Target, an LSM domain protein from Butyrivibrio: MKLKQFYNKKVNIVTKEEIAFSGVVTEYFYPDENESGKESIVIDSSSGNPVEFYEEDIKIIYNQDII

Starting binder, a 126-residue nanobody: QVQLQESGGGLVQAGGSLTLSCAVSGLTLNNYAMGWFRQAPGKEREFVAAIIVGGGSTYYTDSVKGRFTISRDNAKNTVFLQMNSLKPEDTAVYYCAAVSLENQVNLRSPEDYDYWGQGTQVTVSS

The predicted pose of the binder on its target:
Amino acid sequence: MKLKQFYNKKVNIVTKEEIAFSGVVTEYFYPDENESGKESIVIDSSSGNPVEFYEEDIKIIYNQDII
Amino acid sequence: QVQLQESGGGLVQAGGSLTLSCAVSGLTLNNYAMGWFRQAPGKEREFVAAIIVGGGSTYYTDSVKGRFTISRDNAKNTVFLQMNSLKPEDTAVYYCAAVSLENQVNLRSPEDYDYWGQGTQVTVSS
Repeated sequence: MKLKQFYNKKVNIVTKEEIAFSGVVTEYFYPDENESGKESIVIDSSSGNPVEFYEEDIKIIYNQDII
Repeated sequence: QVQLQESGGGLVQAGGSLTLSCAVSGLTLNNYAMGWFRQAPGKEREFVAAIIVGGGSTYYTDSVKGRFTISRDNAKNTVFLQMNSLKPEDTAVYYCAAVSLENQVNLRSPEDYDYWGQGTQVTVSS
């Protein structure tokens, strides 16, 4: 349940490849909803295309509105 | 009128330490990454370290891990690079840089950073 807390929040994500993303989390998928068996989220990126992140892809995620 | 100003460079013996500072004016850093890059004569500007201001996570090139520490002071809009166990190959002009995280950013890529300081020289003698 680490990613579910971010649903409807504006977040910054840094991947393990050290690429940073920013956007609003518009979808959350439970582990049993994914073939991988891991939870995931989708953000509306600044480019307008949705981007999906699995828990394993994320090095850090945080809510932009917190400090 | 964004300005980044490095300070703290100088001449130091191998094995010594320096602290670089980067004072930032004209920006609110809430949604920014800050980076340190360096450029030795005849070489391209290379990534040294970065910090994600909001989350506080830090990133380093392999050759400086365990020796250099990037940090920030929220109250002063200032980013630091603590450099320990300095080697002659650390000799370079060091630049601080900033980029908004509003867009996708490769933290290690100097091309992705929007604002740059003028640089401060670090010289490590043997």

The site lies mostly on the target's strands. In the starting design, Val105 and Leu107 of the binder's CDR3 form backbone-to-backbone hydrogen bonds with target Ala20 and Glu18, respectively. Around them, binder Gln104 rests on target Ile19 and Phe21, binder Asn106 on Ile19, and binder Arg108 forms a salt bridge with Glu18. CDR2 covers target Val14, Glu18, Lys59, Ile60 and Tyr62, while CDR1 reaches target Asn12.

Numbering runs sequentially along each chain and follows no antibody scheme. All structures and outcomes here are model predictions, not experimental results. Each trial is compared with the baseline, meaning the best design up to that point.

Trial 1 is G55F in CDR2, and it likely favors complex formation by a wide margin. Gly55 only grazes target Tyr62, whereas the phenylalanine lies against both Tyr62 and Ile60. An aromatic ring suits this aliphatic and aromatic surface, and burying it plausibly explains the gain, even though binder Arg108 loses its packing against target Glu18. G55F joins the baseline.

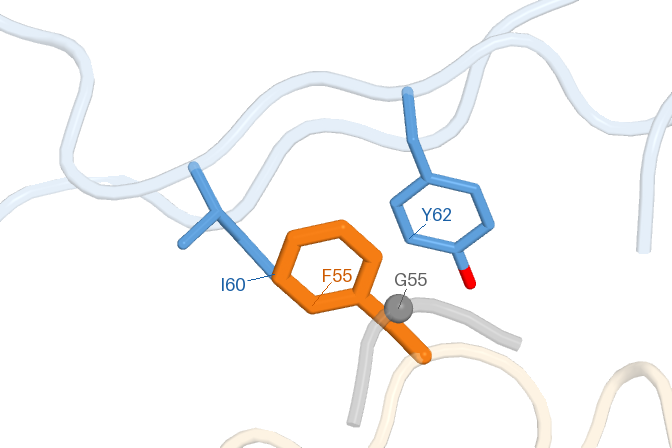
G55F beside target Ile60 and Tyr62, with the old side chain in gray, the new one in orange and target residues in blue. These views use one predicted model apiece and draw its polar contacts as dashes; the text counts only contacts that most of the models share.

Trial 2 pairs Y59H in CDR2 with N103S in CDR3, and this variant should bind much less tightly than the baseline. His59 stays against target Glu18 and Lys59 and adds a hydrogen bond to Glu18, but gives up the tyrosine's contact with target Val14. Ser103 loses the asparagine's hydrogen bond to target Ser46 and only skims that residue and Ala20. Either loss could matter, and neither mutation is kept.

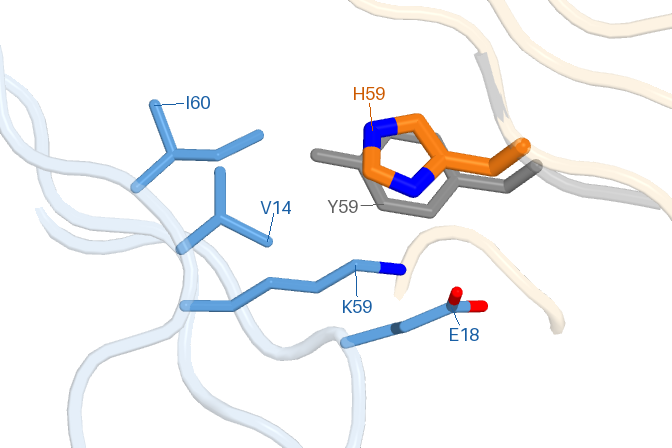
Y59H with target Val14, Glu18, Lys59 and Ile60.

Trial 3 makes L101H in CDR3, which probably binds far worse than the baseline. Leu101 makes only glancing contact with target Asn12, Ala20, Ser22 and Tyr62, yet the histidine variant has no reliable predicted placement. Such light contacts do not explain the drop, though the leucine may help shape its own loop. Leu101 stays.

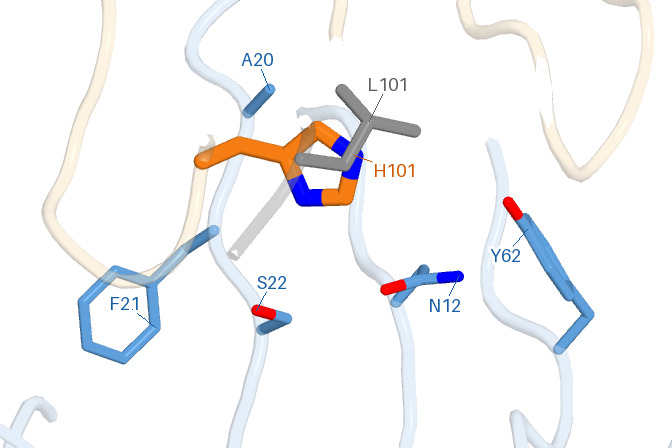
L101H with target Asn12, Ala20, Phe21, Ser22 and Tyr62.

In trial 4, with G54S in CDR2, engagement with the target likely fades sharply. Gly54 just brushes target Ile67, and with serine the arrangement of the complex becomes uncertain. Glycine can adopt backbone angles that other residues find costly, so the loop may need that freedom, or there may be no room for a side chain. The baseline keeps its glycine.

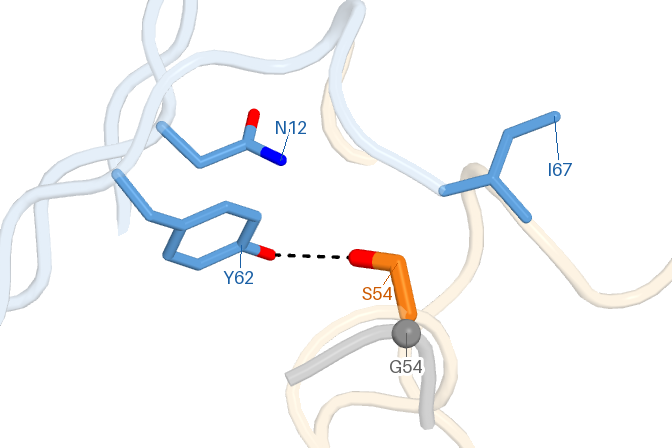
G54S with target Asn12, Tyr62 and Ile67.

Trial 5 evaluates N31L in CDR1, and the result is predicted to be a much looser binder than the baseline. Binder Asn31 hydrogen-bonds to target Asn12, while leucine finds no consistent contact with the target. The two side chains are similar in size, but leucine has no amide, which points to the missing hydrogen bond as the cause. The mutation is dropped.

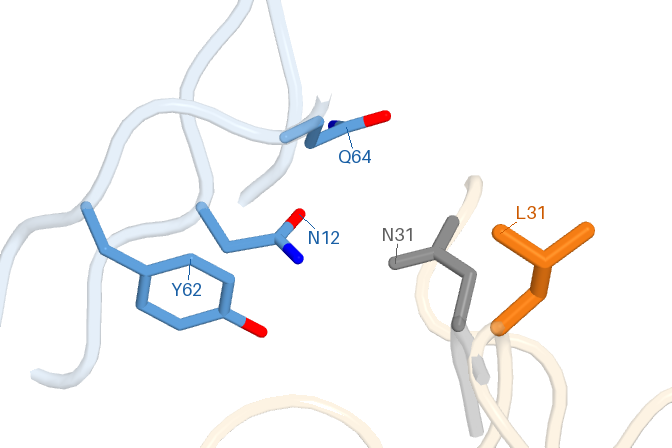
N31L with target Asn12, Tyr62 and Gln64.

Trial 6 combines F55G in CDR2 with L107A in CDR3, and the pair likely disfavors complex formation strongly. No trustworthy pose emerges. F55G removes the ring from target Ile60 and Tyr62, undoing trial 1. Leu107 bonds to target Glu18 through its backbone, which alanine could in principle still do, so the cost of L107A itself is unknown. Both are discarded.

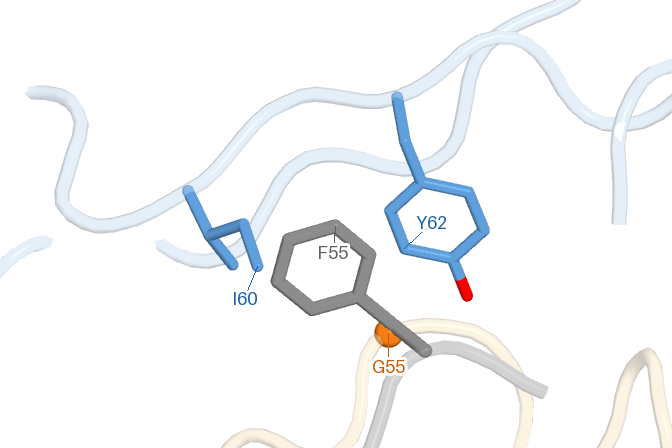
F55G with target Ile60 and Tyr62.

The trial 7 variant, R108A in CDR3, should bind the target far less tightly than the baseline. Arg108 forms a salt bridge with target Glu18, and alanine, short and uncharged, keeps no regular contact with the target. Leaving that carboxylate without its positive partner is a reasonable explanation. Arg108 is retained.

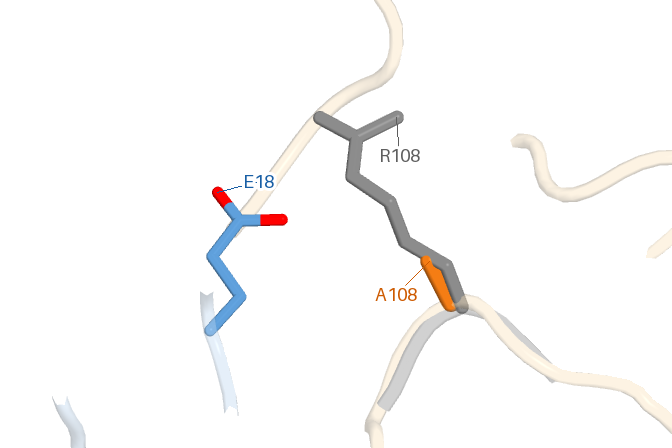
R108A with target Glu18.

Trial 8 brings N31P in CDR1 together with G54I in CDR2, and relative to the baseline it probably binds much worse. The variant cannot be placed on the target with confidence. Proline lacks the amide that bonds to target Asn12, and isoleucine puts a branched side chain where glycine lightly touches target Ile67. Both positions have already proved sensitive, so either could be responsible. The baseline is unchanged.

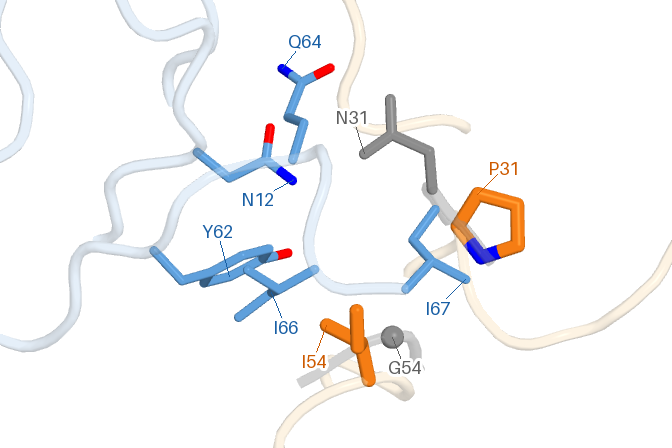
N31P and G54I with target Asn12, Tyr62, Gln64, Ile66 and Ile67.

In trial 9, with Y59T in CDR2, engagement with the target likely intensifies. The tyrosine spans target Val14, Glu18 and Lys59, while threonine concentrates on Glu18, touching it and hydrogen-bonding to it. Elsewhere, binder Ser57 settles against target Ile60, the backbone of binder Thr58 bonds to target Lys59, and binder Leu107 reaches target Val14. The smaller residue may let its neighbors sit closer, apparently outweighing the loss of the Arg108 salt bridge in this model. Y59T is carried forward with G55F.

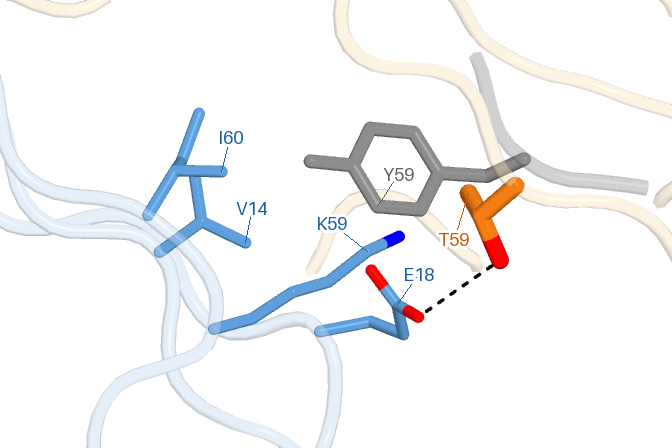
Y59T with target Val14, Glu18, Lys59 and Ile60.

Trial 10 evaluates I52L in CDR2 with E102D in CDR3, and the result is expected to be a tighter binder than the baseline. Ile52 sits against target Val14 and Tyr62, whereas leucine only brushes these and Ile60. Asp102 keeps the glutamate's backbone hydrogen bond to target Ser46.

The new packing appears elsewhere: binder Asn31 meets target Ile67, binder Phe55 meets target Ile66, and binder Leu107 meets target Ala20. The Ser57 and Thr58 contacts from trial 9 disappear. A small shift in how the binder sits may explain the gain, but neither mutation can be credited alone. Both enter the baseline, whose model also shows the Arg108 salt bridge again.

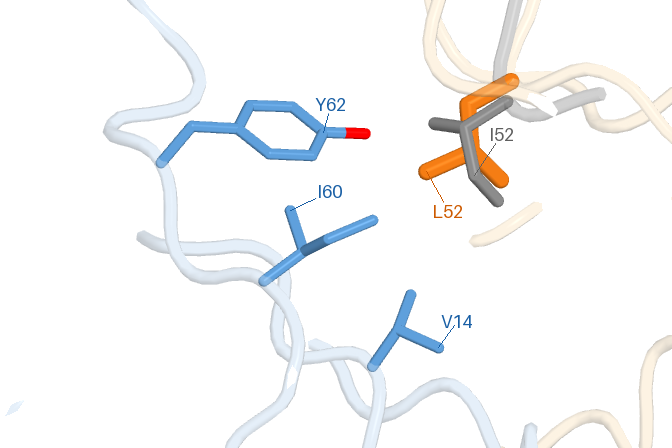
I52L with target Val14, Ile60 and Tyr62.

Trial 11 is N31I in CDR1, which likely disfavors complex formation heavily. Asn31 now both bonds to target Asn12 and leans on target Ile67, and the isoleucine variant yields no dependable pose. A nonpolar residue might seem a good partner for Ile67, but together with N31L this suggests that the polar bond matters more. Asn31 remains.

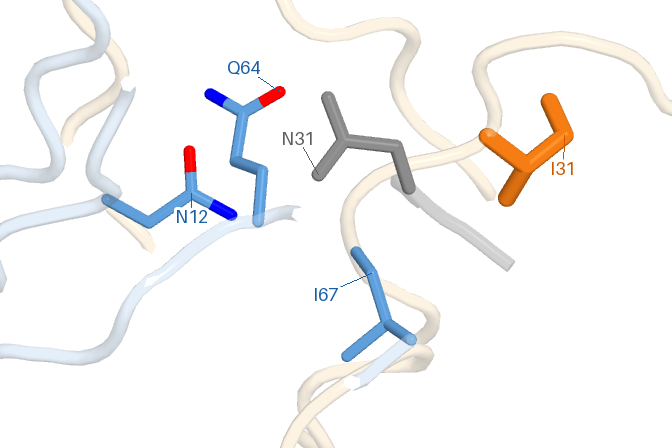
N31I laid onto the baseline pose, with target Asn12, Gln64 and Ile67.

The trial 12 variant, F55S in CDR2, should bind much less tightly than the baseline. Phenylalanine covers target Ile60, Tyr62 and Ile66, while serine reaches only Tyr62. Binder Leu52 gains contact with target Val14, but binder Asn31 leaves target Ile67 and the Arg108 salt bridge is lost. As with glycine, a small residue seems unable to cover this hydrophobic patch. Phe55 is kept.

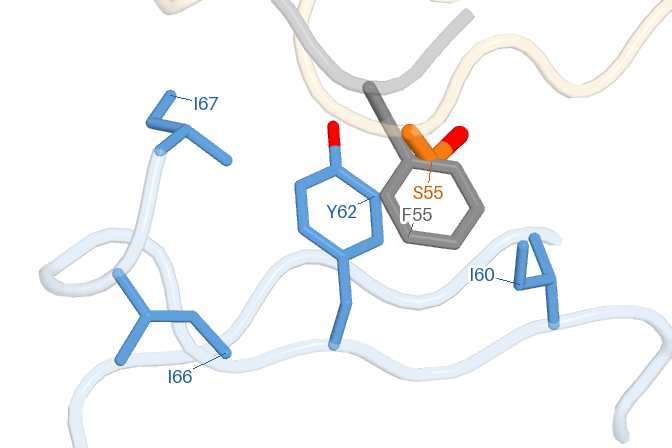
F55S with target Ile60, Tyr62, Ile66 and Ile67.

Trial 13 makes T58V in CDR2, which probably binds about the same as the baseline. Threonine and valine both make only marginal contact with target Lys59. Swapping a hydroxyl for a methyl preserves the branched shape, and the hydroxyl appears to contribute little here. The baseline keeps Thr58.

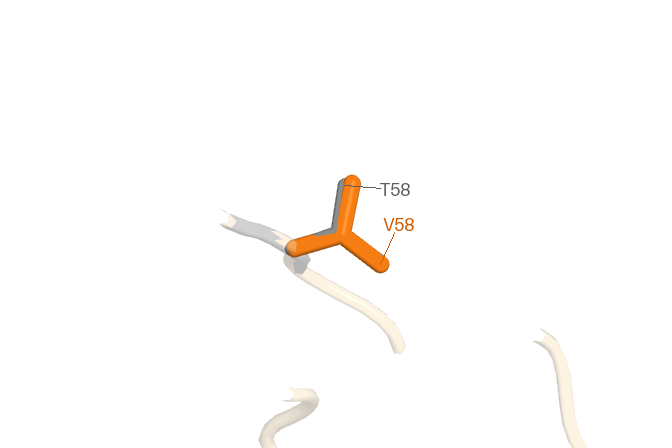
T58V, with no target residue close enough to be drawn.

In trial 14, with R108N in CDR3, engagement with the target likely falls away steeply. Arginine lies along target Glu18 and pairs with its charge, while the asparagine variant has no convincing bound arrangement. Asparagine can form hydrogen bonds but is shorter and neutral, so, taken with R108A, the position seems to need reach, positive charge or both. The mutation is set aside.

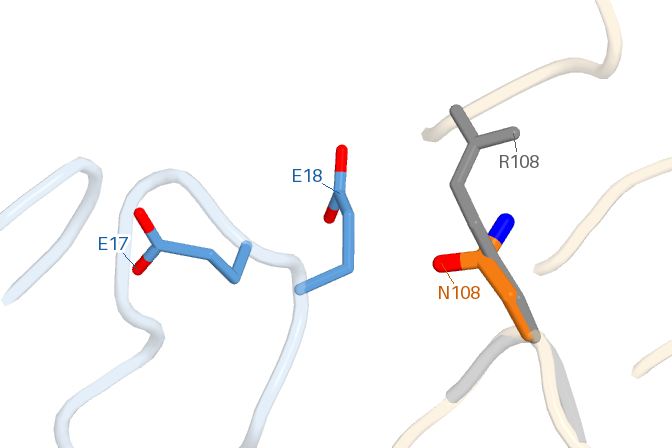
R108N laid onto the baseline pose, with target Glu17 and Glu18.

Trial 15 evaluates V105M in CDR3, and the outcome is a far looser predicted binder than the baseline. Methionine preserves the backbone hydrogen bond to target Ala20 and adds packing against it. However, binder Leu107 loses its own contact with Ala20, and binder Asn31 comes off target Ile67. The longer side chain may win its contact by displacing others. Val105 stays.

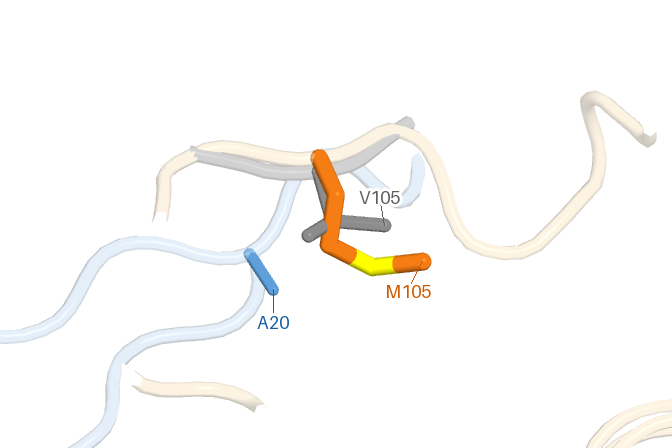
V105M with target Ala20.

Trial 16 is N106Y in CDR3, and it likely disfavors complex formation by a large margin. Tyrosine keeps the asparagine's contact with target Ile19 and extends to target Glu18. Meanwhile, the packing gained in trial 10 against target Ile67, Ile66 and Ala20 vanishes. One reading is that the bulky ring nudges the whole binder out of its better fit. N106Y is not adopted.

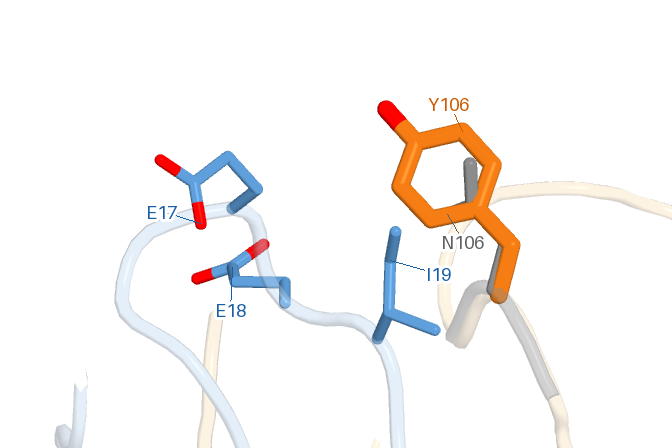
N106Y with target Glu17, Glu18 and Ile19.

The trial 17 variant, with G54W in CDR2 and R108V in CDR3, should bind far less tightly than the baseline. Its position on the target is too uncertain to read contacts from. Tryptophan adds great bulk where glycine grazes target Ile67, and valine cannot form arginine's salt bridge with target Glu18. Earlier single mutations make both suspect, but their effects cannot be separated here. Neither is kept.

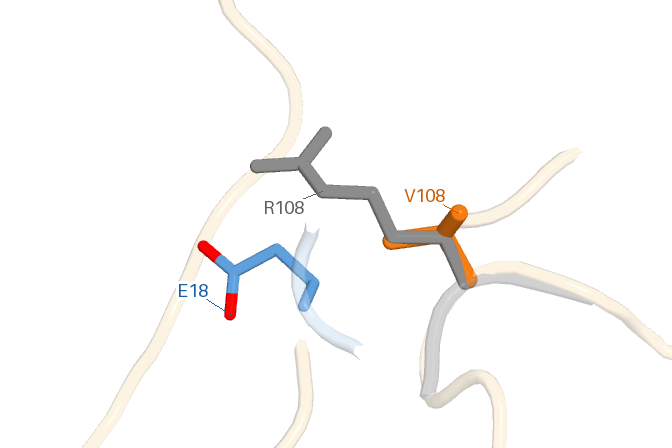
R108V laid onto the baseline pose, with target Glu18.

The best design overall comes from trial 10. It carries I52L, G55F, Y59T and E102D, has a confidently modelled interface, and is predicted to bind far better than the starting nanobody.

Final sequence: QVQLQESGGGLVQAGGSLTLSCAVSGLTLNNYAMGWFRQAPGKEREFVAAILVGFGSTTYTDSVKGRFTISRDNAKNTVFLQMNSLKPEDTAVYYCAAVSLDNQVNLRSPEDYDYWGQGTQVTVSS

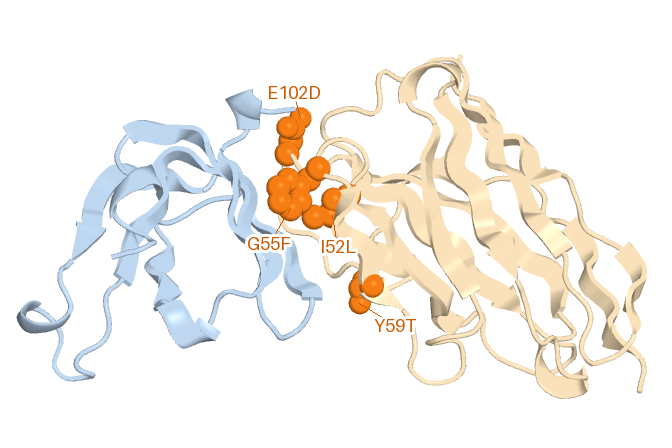
The whole final complex, with the target in pale blue, the binder in pale orange and the side chains changed by I52L, G55F, Y59T and E102D as orange spheres.

Against this target, the predictions favor a large hydrophobic side chain at binder position 55, where phenylalanine covers target Ile60, Tyr62 and Ile66. They also favor polar partners for the target's polar residues: asparagine at binder position 31 for Asn12, and arginine at 108 plus a compact threonine at 59 for Glu18. Binder Leu52 and Asp102 are supported only as a pair.

Along the target strand from Glu18 to Phe21, the favored arrangement has binder Val105 and Leu107 pairing through their backbones, with Gln104 and Asn106 resting on target Ile19 and the leucine against target Val14 and Ala20. Added bulk at binder positions 105 and 106 looks costly, since the larger residues tried gain local contact while losing it elsewhere.

The predictions also argue against nonpolar replacements for binder Asn31, small residues at 55 and shorter neutral ones at 108. Binder position 58 tolerates valine, but light contact does not guarantee that a position is free to change: the models favor keeping Gly54 and Leu101, although both hardly touch the target.